User: Which surface of its target does this nanobody cover? The target is a DUF4143 domain-containing protein from Actinomycetes, possibly a single domain of it.

Target sequence: MLESFVVQEAIRQTTWMDDPVSAGYWRTRDDIEVDLVLERHDGAVVAIEVKAGDHVKRTQLSPLVALRDRLGSSFVAGITFYTGATGYEVDDRIHVLPIERLWT

Starting nanobody: QVQLQESGGGLEQPGGSLRLSCATSGVISRFIVTGWYRQAPGKQRELVATFGKGGNTDYADFVEGRFTISRDNAKNTVYLQMNGLRPEDTAVYYCHAIRLDEETREWIEYWGQGTQVTVSS

Computed backbone of the complex, before any changes:
């Protein structure tokens, strides 16, 4: 379900280190799934996916888009980590980042 | 395990007002988001307004300042005050919420049964 390495690194890397963070996953009845959803105590959210491969198709971002649209301004960012070299913003507050960013 | 119960729908004239209520069986301040969606016949369910855990609010563009979402933590209730009603606001309005299930670590989405709002043309 959730990649425990990615979860632990995301928590370690979060700018929220001084605040409690609730972590879980999100799944809809349509089997749309987000691997890791981090919530700060005030309701701010970062959502995280991990994909094997150096290309991310737009359809693979639908779960992050769905969560963003449900959370409105509480949604800070959705991030898909992949094995490619280039980071970029695909849609409003939706990013694709090299997985190396977790430890830099 | 969380139940959402809407009330306050009904028939109104254009320009009129309604206040929708959604009572929750859980502690409402622990929901990451609460809000309202609506669905008109033959259309997709669409977001109307959200109330974030931190008190931030968001509205769909079609609201145009006519609706106000609010939350009463003591009553575990979220409200939608609807003013300036138009015939196109006719829909079933659904209460919506998301909360973490501490046992399973799943962010679970909850929906109410809906309350009908009808604005005569």
């Amino acid at each position: 379900m959730l990649e425990s390495f990615v979860v632990q690194e995301a928590i370690r890397q979060t700018t929220w280190m001084d605040d409690p963070v609730s972590a879980g996953y999100w799944r809809t009845r349509d089997d749309i799934e987000v691997d890791l959803v981090l919530e700060r105590h005030d309701g701010a959210v970062v959502a995280i996916e991990v994909k094997a491969g150096d290309h991310v198709k737009r359809t693979q971002l639908s779960p992050l888009v769905a969560l963003r649209d449900r959370l409105g301004s509480s949604f800070v960012a959705g991030i898909t980590f992949y094995t490619g070299a280039t980071g970029y913003e695909v849609d409003d507050r939706i990013h694709v980042l090299p997985i190396e960013r977790l430890w830099t | 395990q969380v139940q959402l119960q809407e009330s306050g729908g009904g028939l109104e004239q254009p320009g009129g007002s309604l206040r929708l209520s959604c009572a929750t069986s859980g502690v409402i301040s622990r929901f990451i988001v609460t809000g309202w969606y609506r669905q008109a016949p033959g259309k997709q369910r669409e977001l109307v307004a959200t109330f974030g855990k931190g008190g931030n609010t968001d509205y769909a563009d079609f609201v145009e300042g006519r609706f106000t979402i609010s939350r009463d933590n003591a009553k575990n209730t979220v409200y939608l005050q609807m003013n300036g009603l138009r015939p196109e606001d006719t829909a079933v309005y659904y209460c919506h919420a998301i909360r973490l299930d501490e046992e399973t670590r799943e962010w679970i989405e909850y929906w109410g049964q809906g309350t009908q709002v009808t604005v005569s043309s």

Advisor: It covers a patch of strands, a helix and nearby loops. CDR3 runs along the target's strand around Tyr25 and reaches the helix at Arg70, CDR1 meets target Leu71, and CDR2 faces target Glu39 and the Gly72–Ser74 loop. Numbering is sequential along each chain, not an antibody scheme. All structures and binding changes here are computed, not measured.

User: What happens with Val33→Ile and Asp58→Lys in the binder?

Advisor: A large predicted loss against the starting design, our parent sequence until something improves on it. In CDR1, Ile33 keeps valine's contact with target Leu71. In CDR2, Asp58 hydrogen-bonds to the side chain and backbone of target Ser73, whereas lysine only grazes target Gly72. The lost bonds are a plausible cause, though this step cannot separate the replacements.

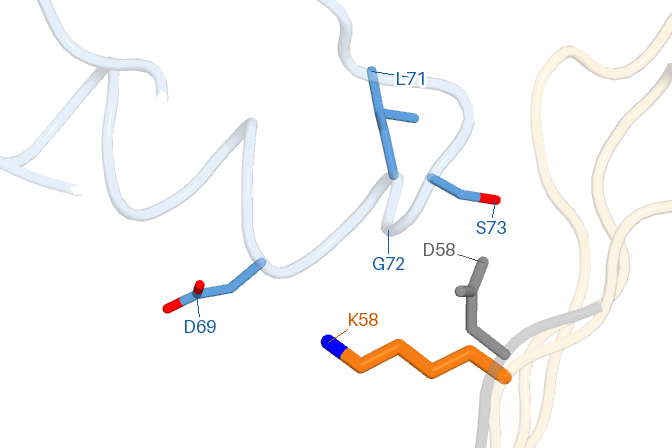
Asp58→Lys near target Gly72 and Ser73, with the old side chain gray, the new one orange and target residues blue. These views use one predicted model apiece and draw its polar contacts as dashes; a bond that most other predictions lack is treated as absent in the text.

User: And Val33→Trp with Asp58→Gln?

Advisor: Predicted binding is greatly reduced. No reliable pose emerges, so the new contacts are unknown and neither replacement can be singled out.

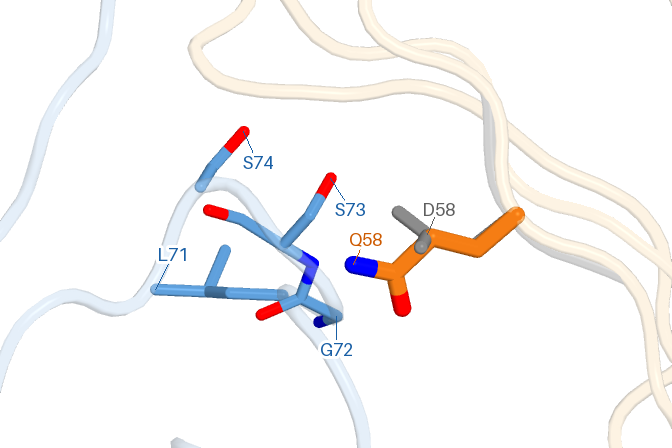
Asp58→Gln laid onto the earlier design's pose, near target Leu71 to Ser74.

User: What about Ile32→Ser in CDR1?

Advisor: Predicted binding is essentially unchanged. Isoleucine rests against target Glu39, Val45 and Leu71, while serine hydrogen-bonds to Glu39, perhaps offsetting the lost packing. Binder Trp107 also loses its bond to the target's Val37 backbone. The parent sequence stays.

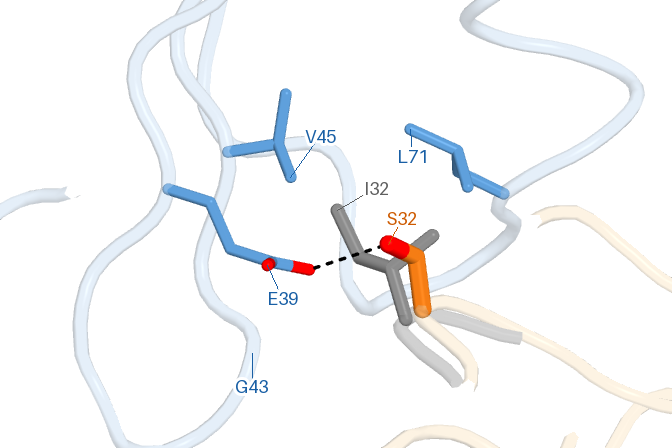
Ile32→Ser beside target Glu39, Val45 and Leu71.

User: How does Glu109→Asp in CDR3 fare?

Advisor: It gives a predicted gain and becomes the parent sequence. Aspartate keeps glutamate's salt bridge to target Arg70 and adds packing and a hydrogen bond with target Trp26. The shorter side chain apparently places its carboxylate where it can serve both partners.

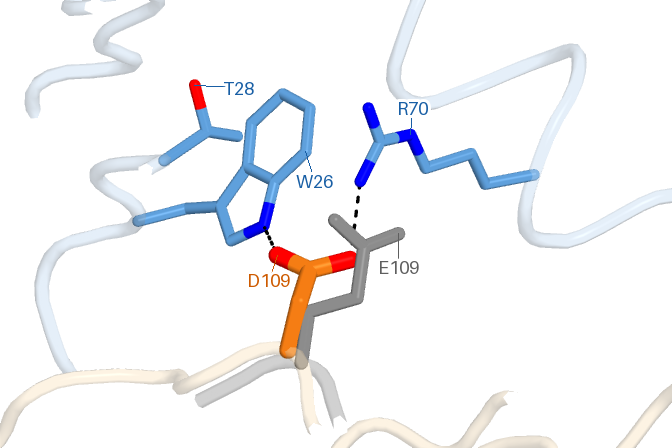
Glu109→Asp with target Trp26, Thr28 and Arg70.

User: Suppose Ile32→Ala comes with Gly52→Asp?

Advisor: The predicted loss is large. In the parent sequence, Ile32 touches target Glu39 and Leu71, and CDR2's Gly52 just brushes target Ser74. The variant cannot be placed with confidence, so contacts offer no explanation.

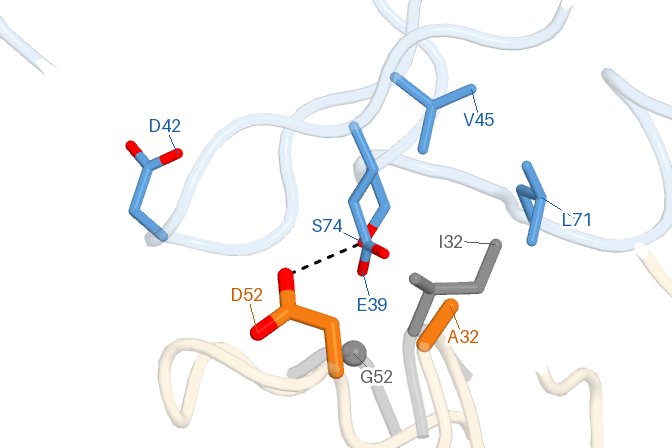
Ile32→Ala and Gly52→Asp near target Glu39, Leu71 and Ser74.

User: What does Val33→Pro do?

Advisor: It leaves predicted binding about level, and is not kept. Proline sits against target Leu71 as valine does, suggesting that either compact nonpolar residue will serve.

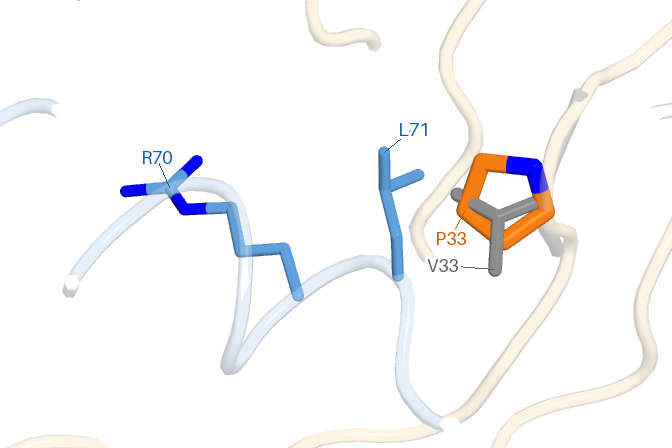
Val33→Pro beside target Arg70 and Leu71.

User: And Lys53→Tyr in CDR2?

Advisor: Predicted binding is sharply reduced. Lysine forms a salt bridge with target Glu39, which uncharged tyrosine cannot replace as it lies against target Asp42 and Gly43. Binder Gly54 also loses its backbone bond to Asp42, and binder Asn56 its bonds to target Ser73 and Ser74. The charge pair may help position the whole loop.

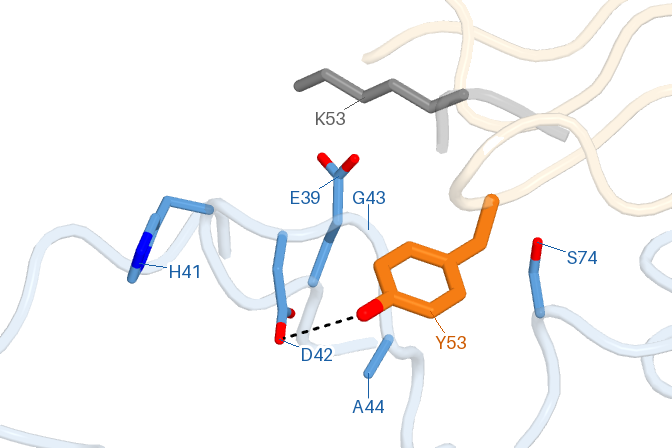
Lys53→Tyr near target Glu39, Asp42 and Gly43.

User: What comes of Ile32→Trp?

Advisor: A large predicted loss. Tryptophan keeps isoleucine's target partners, reaches Val37, Val45 and Leu67 as well, and hydrogen-bonds to Glu39. Binder Trp107 gains a backbone bond to target Arg27 and loses the one to Val37, but Ser32 loses that bond harmlessly. Crowding is a possible cause, though the contacts do not establish it.

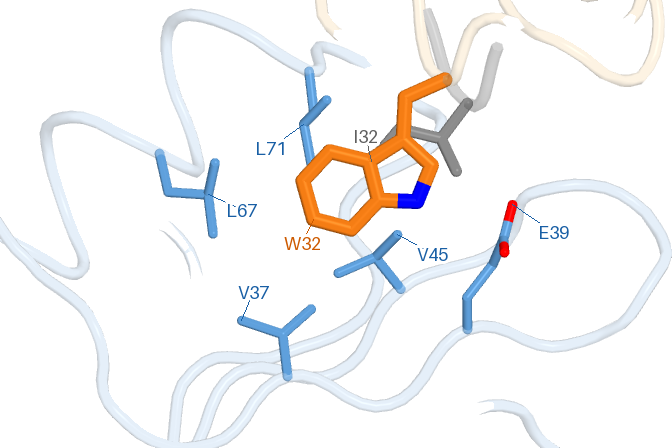
Ile32→Trp among target Val37, Glu39, Val45, Leu67 and Leu71.

User: How about Asp58→Thr with Leu100→Met?

Advisor: Predicted binding is reduced. Threonine preserves the hydrogen bonds to target Ser73 but gives up aspartate's charge and its packing there. In CDR3, methionine only skims the target strand, much like leucine, while binder Trp107 loses touch with target Ser22. Either replacement could be responsible.

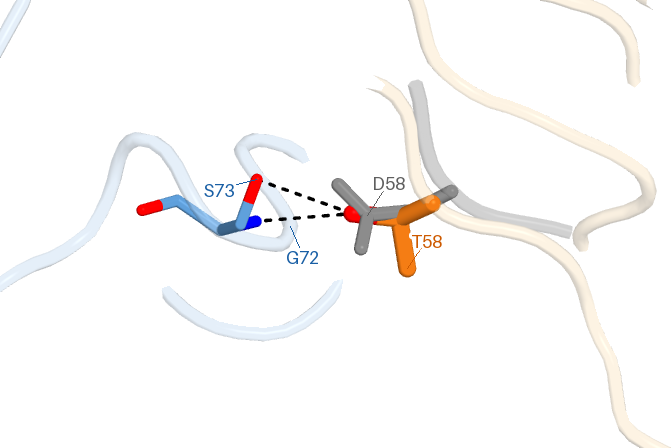
Asp58→Thr beside target Gly72 and Ser73.

User: And Asp58→His alone?

Advisor: That brings a large predicted loss, with no dependable pose. Since only position 58 changes, aspartate appears to matter, perhaps because a short hydrogen-bond acceptor fits the target's Ser73 loop better than a ring.

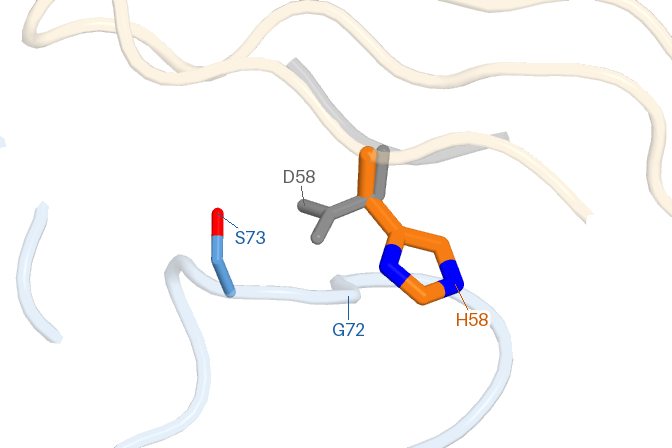
Asp58→His near target Gly72 and Ser73.

User: What is the effect of Thr50→Ile in CDR2?

Advisor: Predicted binding hardly moves. Threonine grazes target Arg70, and isoleucine grazes Asp69 through Gly72 without settling firmly against any. Binder Ile32 gains contact with target Val45, while binder Gly54 loses its bond to target Asp42. The parent sequence stands.

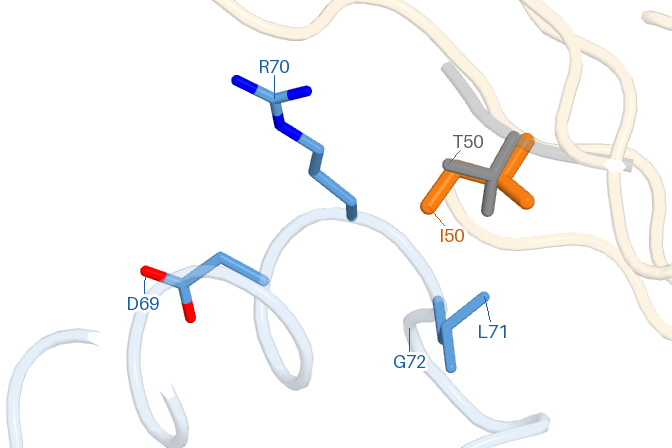
Thr50→Ile facing target Asp69 to Gly72.

User: What about Ile32→Leu together with Arg105→Pro?

Advisor: Predicted binding is improved, and both enter the parent sequence. Leucine adds target Val45 to the Glu39 and Leu71 contacts. In CDR3, proline drops arginine's bond to the target's Ala23 backbone but keeps the backbone pairing with Tyr25, and binder Trp107 gains a bond to target Gly24. Leucine may fit better and proline may steady the loop, but the credit cannot be divided.

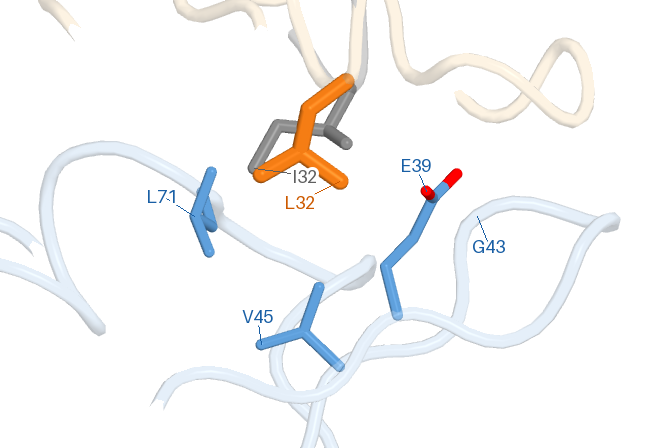
Ile32→Leu with target Glu39, Val45 and Leu71.

User: How does Pro105→Glu compare?

Advisor: It is a predicted loss. The backbone bond to target Tyr25 survives, but binder Glu106 loses its hydrogen bond to that tyrosine, and binder Trp107 loses its packing there and its bond to target Gly24. This fits the idea that proline holds its neighbours in place.

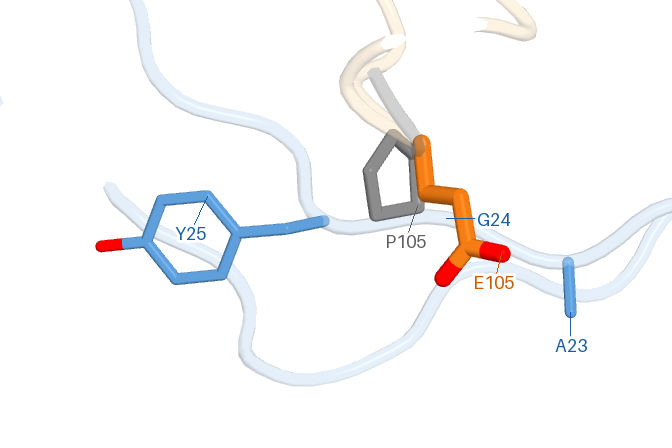
Pro105→Glu along target Ala23, Gly24 and Tyr25.

User: And Glu106→Trp in CDR3?

Advisor: Predicted binding is reduced. Tryptophan spreads over target Tyr25, Trp26 and Arg27 but lacks glutamate's hydrogen bond to Tyr25, and binder Trp107 loses its bond to target Gly24. Broader contact apparently fails to repay those bonds.

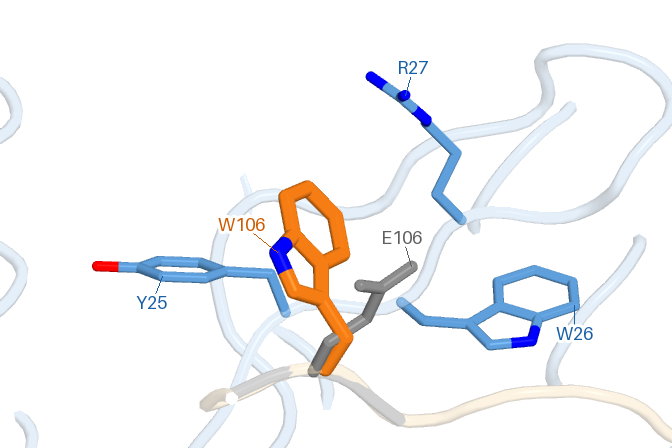
Glu106→Trp over target Tyr25, Trp26 and Arg27.

User: What follows from Leu32→Ile with Pro105→Asp?

Advisor: A large predicted loss. Isoleucine gives up target Val45. Aspartate keeps the backbone bond to target Tyr25, but binder Trp107 again loses its bond to target Gly24. That echoes Glu105, although both replacements may contribute.

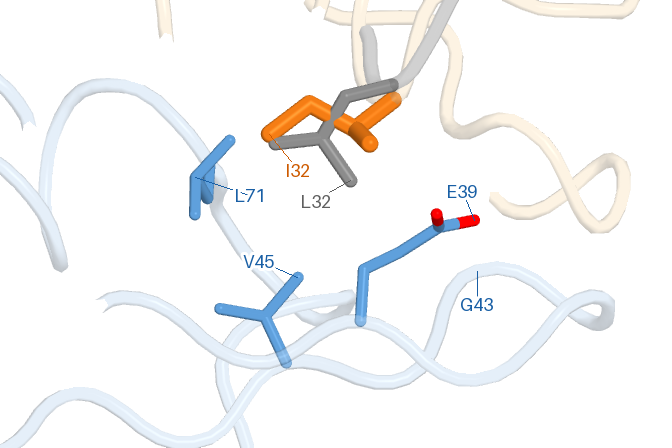
Leu32→Ile near target Glu39, Val45 and Leu71.

User: And Pro105→Arg with Trp107→Ser?

Advisor: Predicted binding is greatly reduced. Tryptophan spans target Ser22, Gly24, Tyr25, Trp26, Val37 and Glu39, while serine keeps only the Trp26 packing, with backbone bonds to Tyr25 and Arg27. Arginine touches target Ala23, and binder Glu106 loses its bond to Tyr25. Removing the large ring probably hurts, but proline's removal is mixed in.

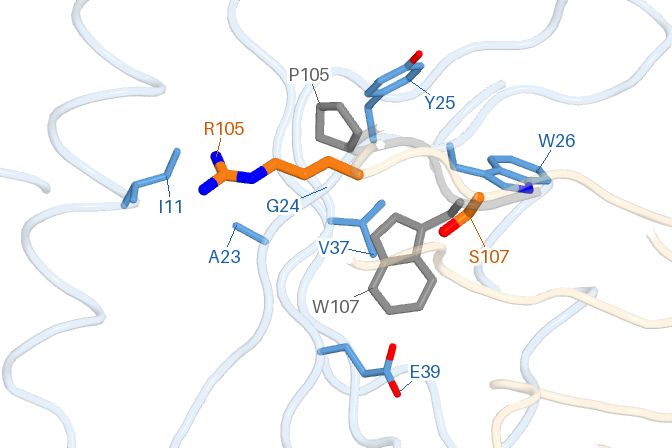
Trp107→Ser and Pro105→Arg near target Ala23 to Trp26, Val37 and Glu39.

User: Which design is best overall?

Advisor: The one carrying Ile32→Leu, Arg105→Pro and Glu109→Asp, with a large predicted gain over the start and a confidently modelled interface.

Its sequence: QVQLQESGGGLEQPGGSLRLSCATSGVISRFLVTGWYRQAPGKQRELVATFGKGGNTDYADFVEGRFTISRDNAKNTVYLQMNGLRPEDTAVYYCHAIRLDEETPEWIDYWGQGTQVTVSS

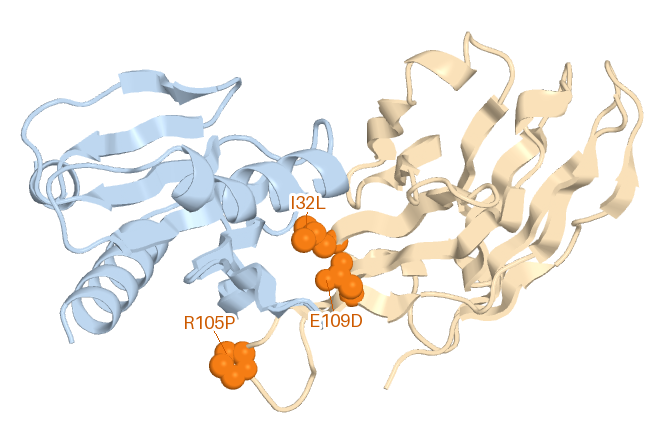
The whole final complex, with the target pale blue, the binder pale orange and side chains that differ from the start as orange spheres.

User: So what does this target want from a binder?

Advisor: The predictions favor a CDR3 paired with the target's Tyr25 strand: rigid proline at 105, hydrogen-bonding glutamate at 106, a broad aromatic ring at 107, and short, acidic aspartate at 109 linking target Trp26 and Arg70. In CDR2, they favor positive Lys53 opposite target Glu39, with Asn56 and Asp58 bonding to the target's Ser73 loop. In CDR1, the best design sets leucine at 32 and a compact nonpolar residue at 33 against target Leu71.

They argue against tryptophan at 32 or 106, tyrosine at 53, histidine at 58 and an acidic side chain at 105. Here, touching more of the target does not by itself improve predicted binding.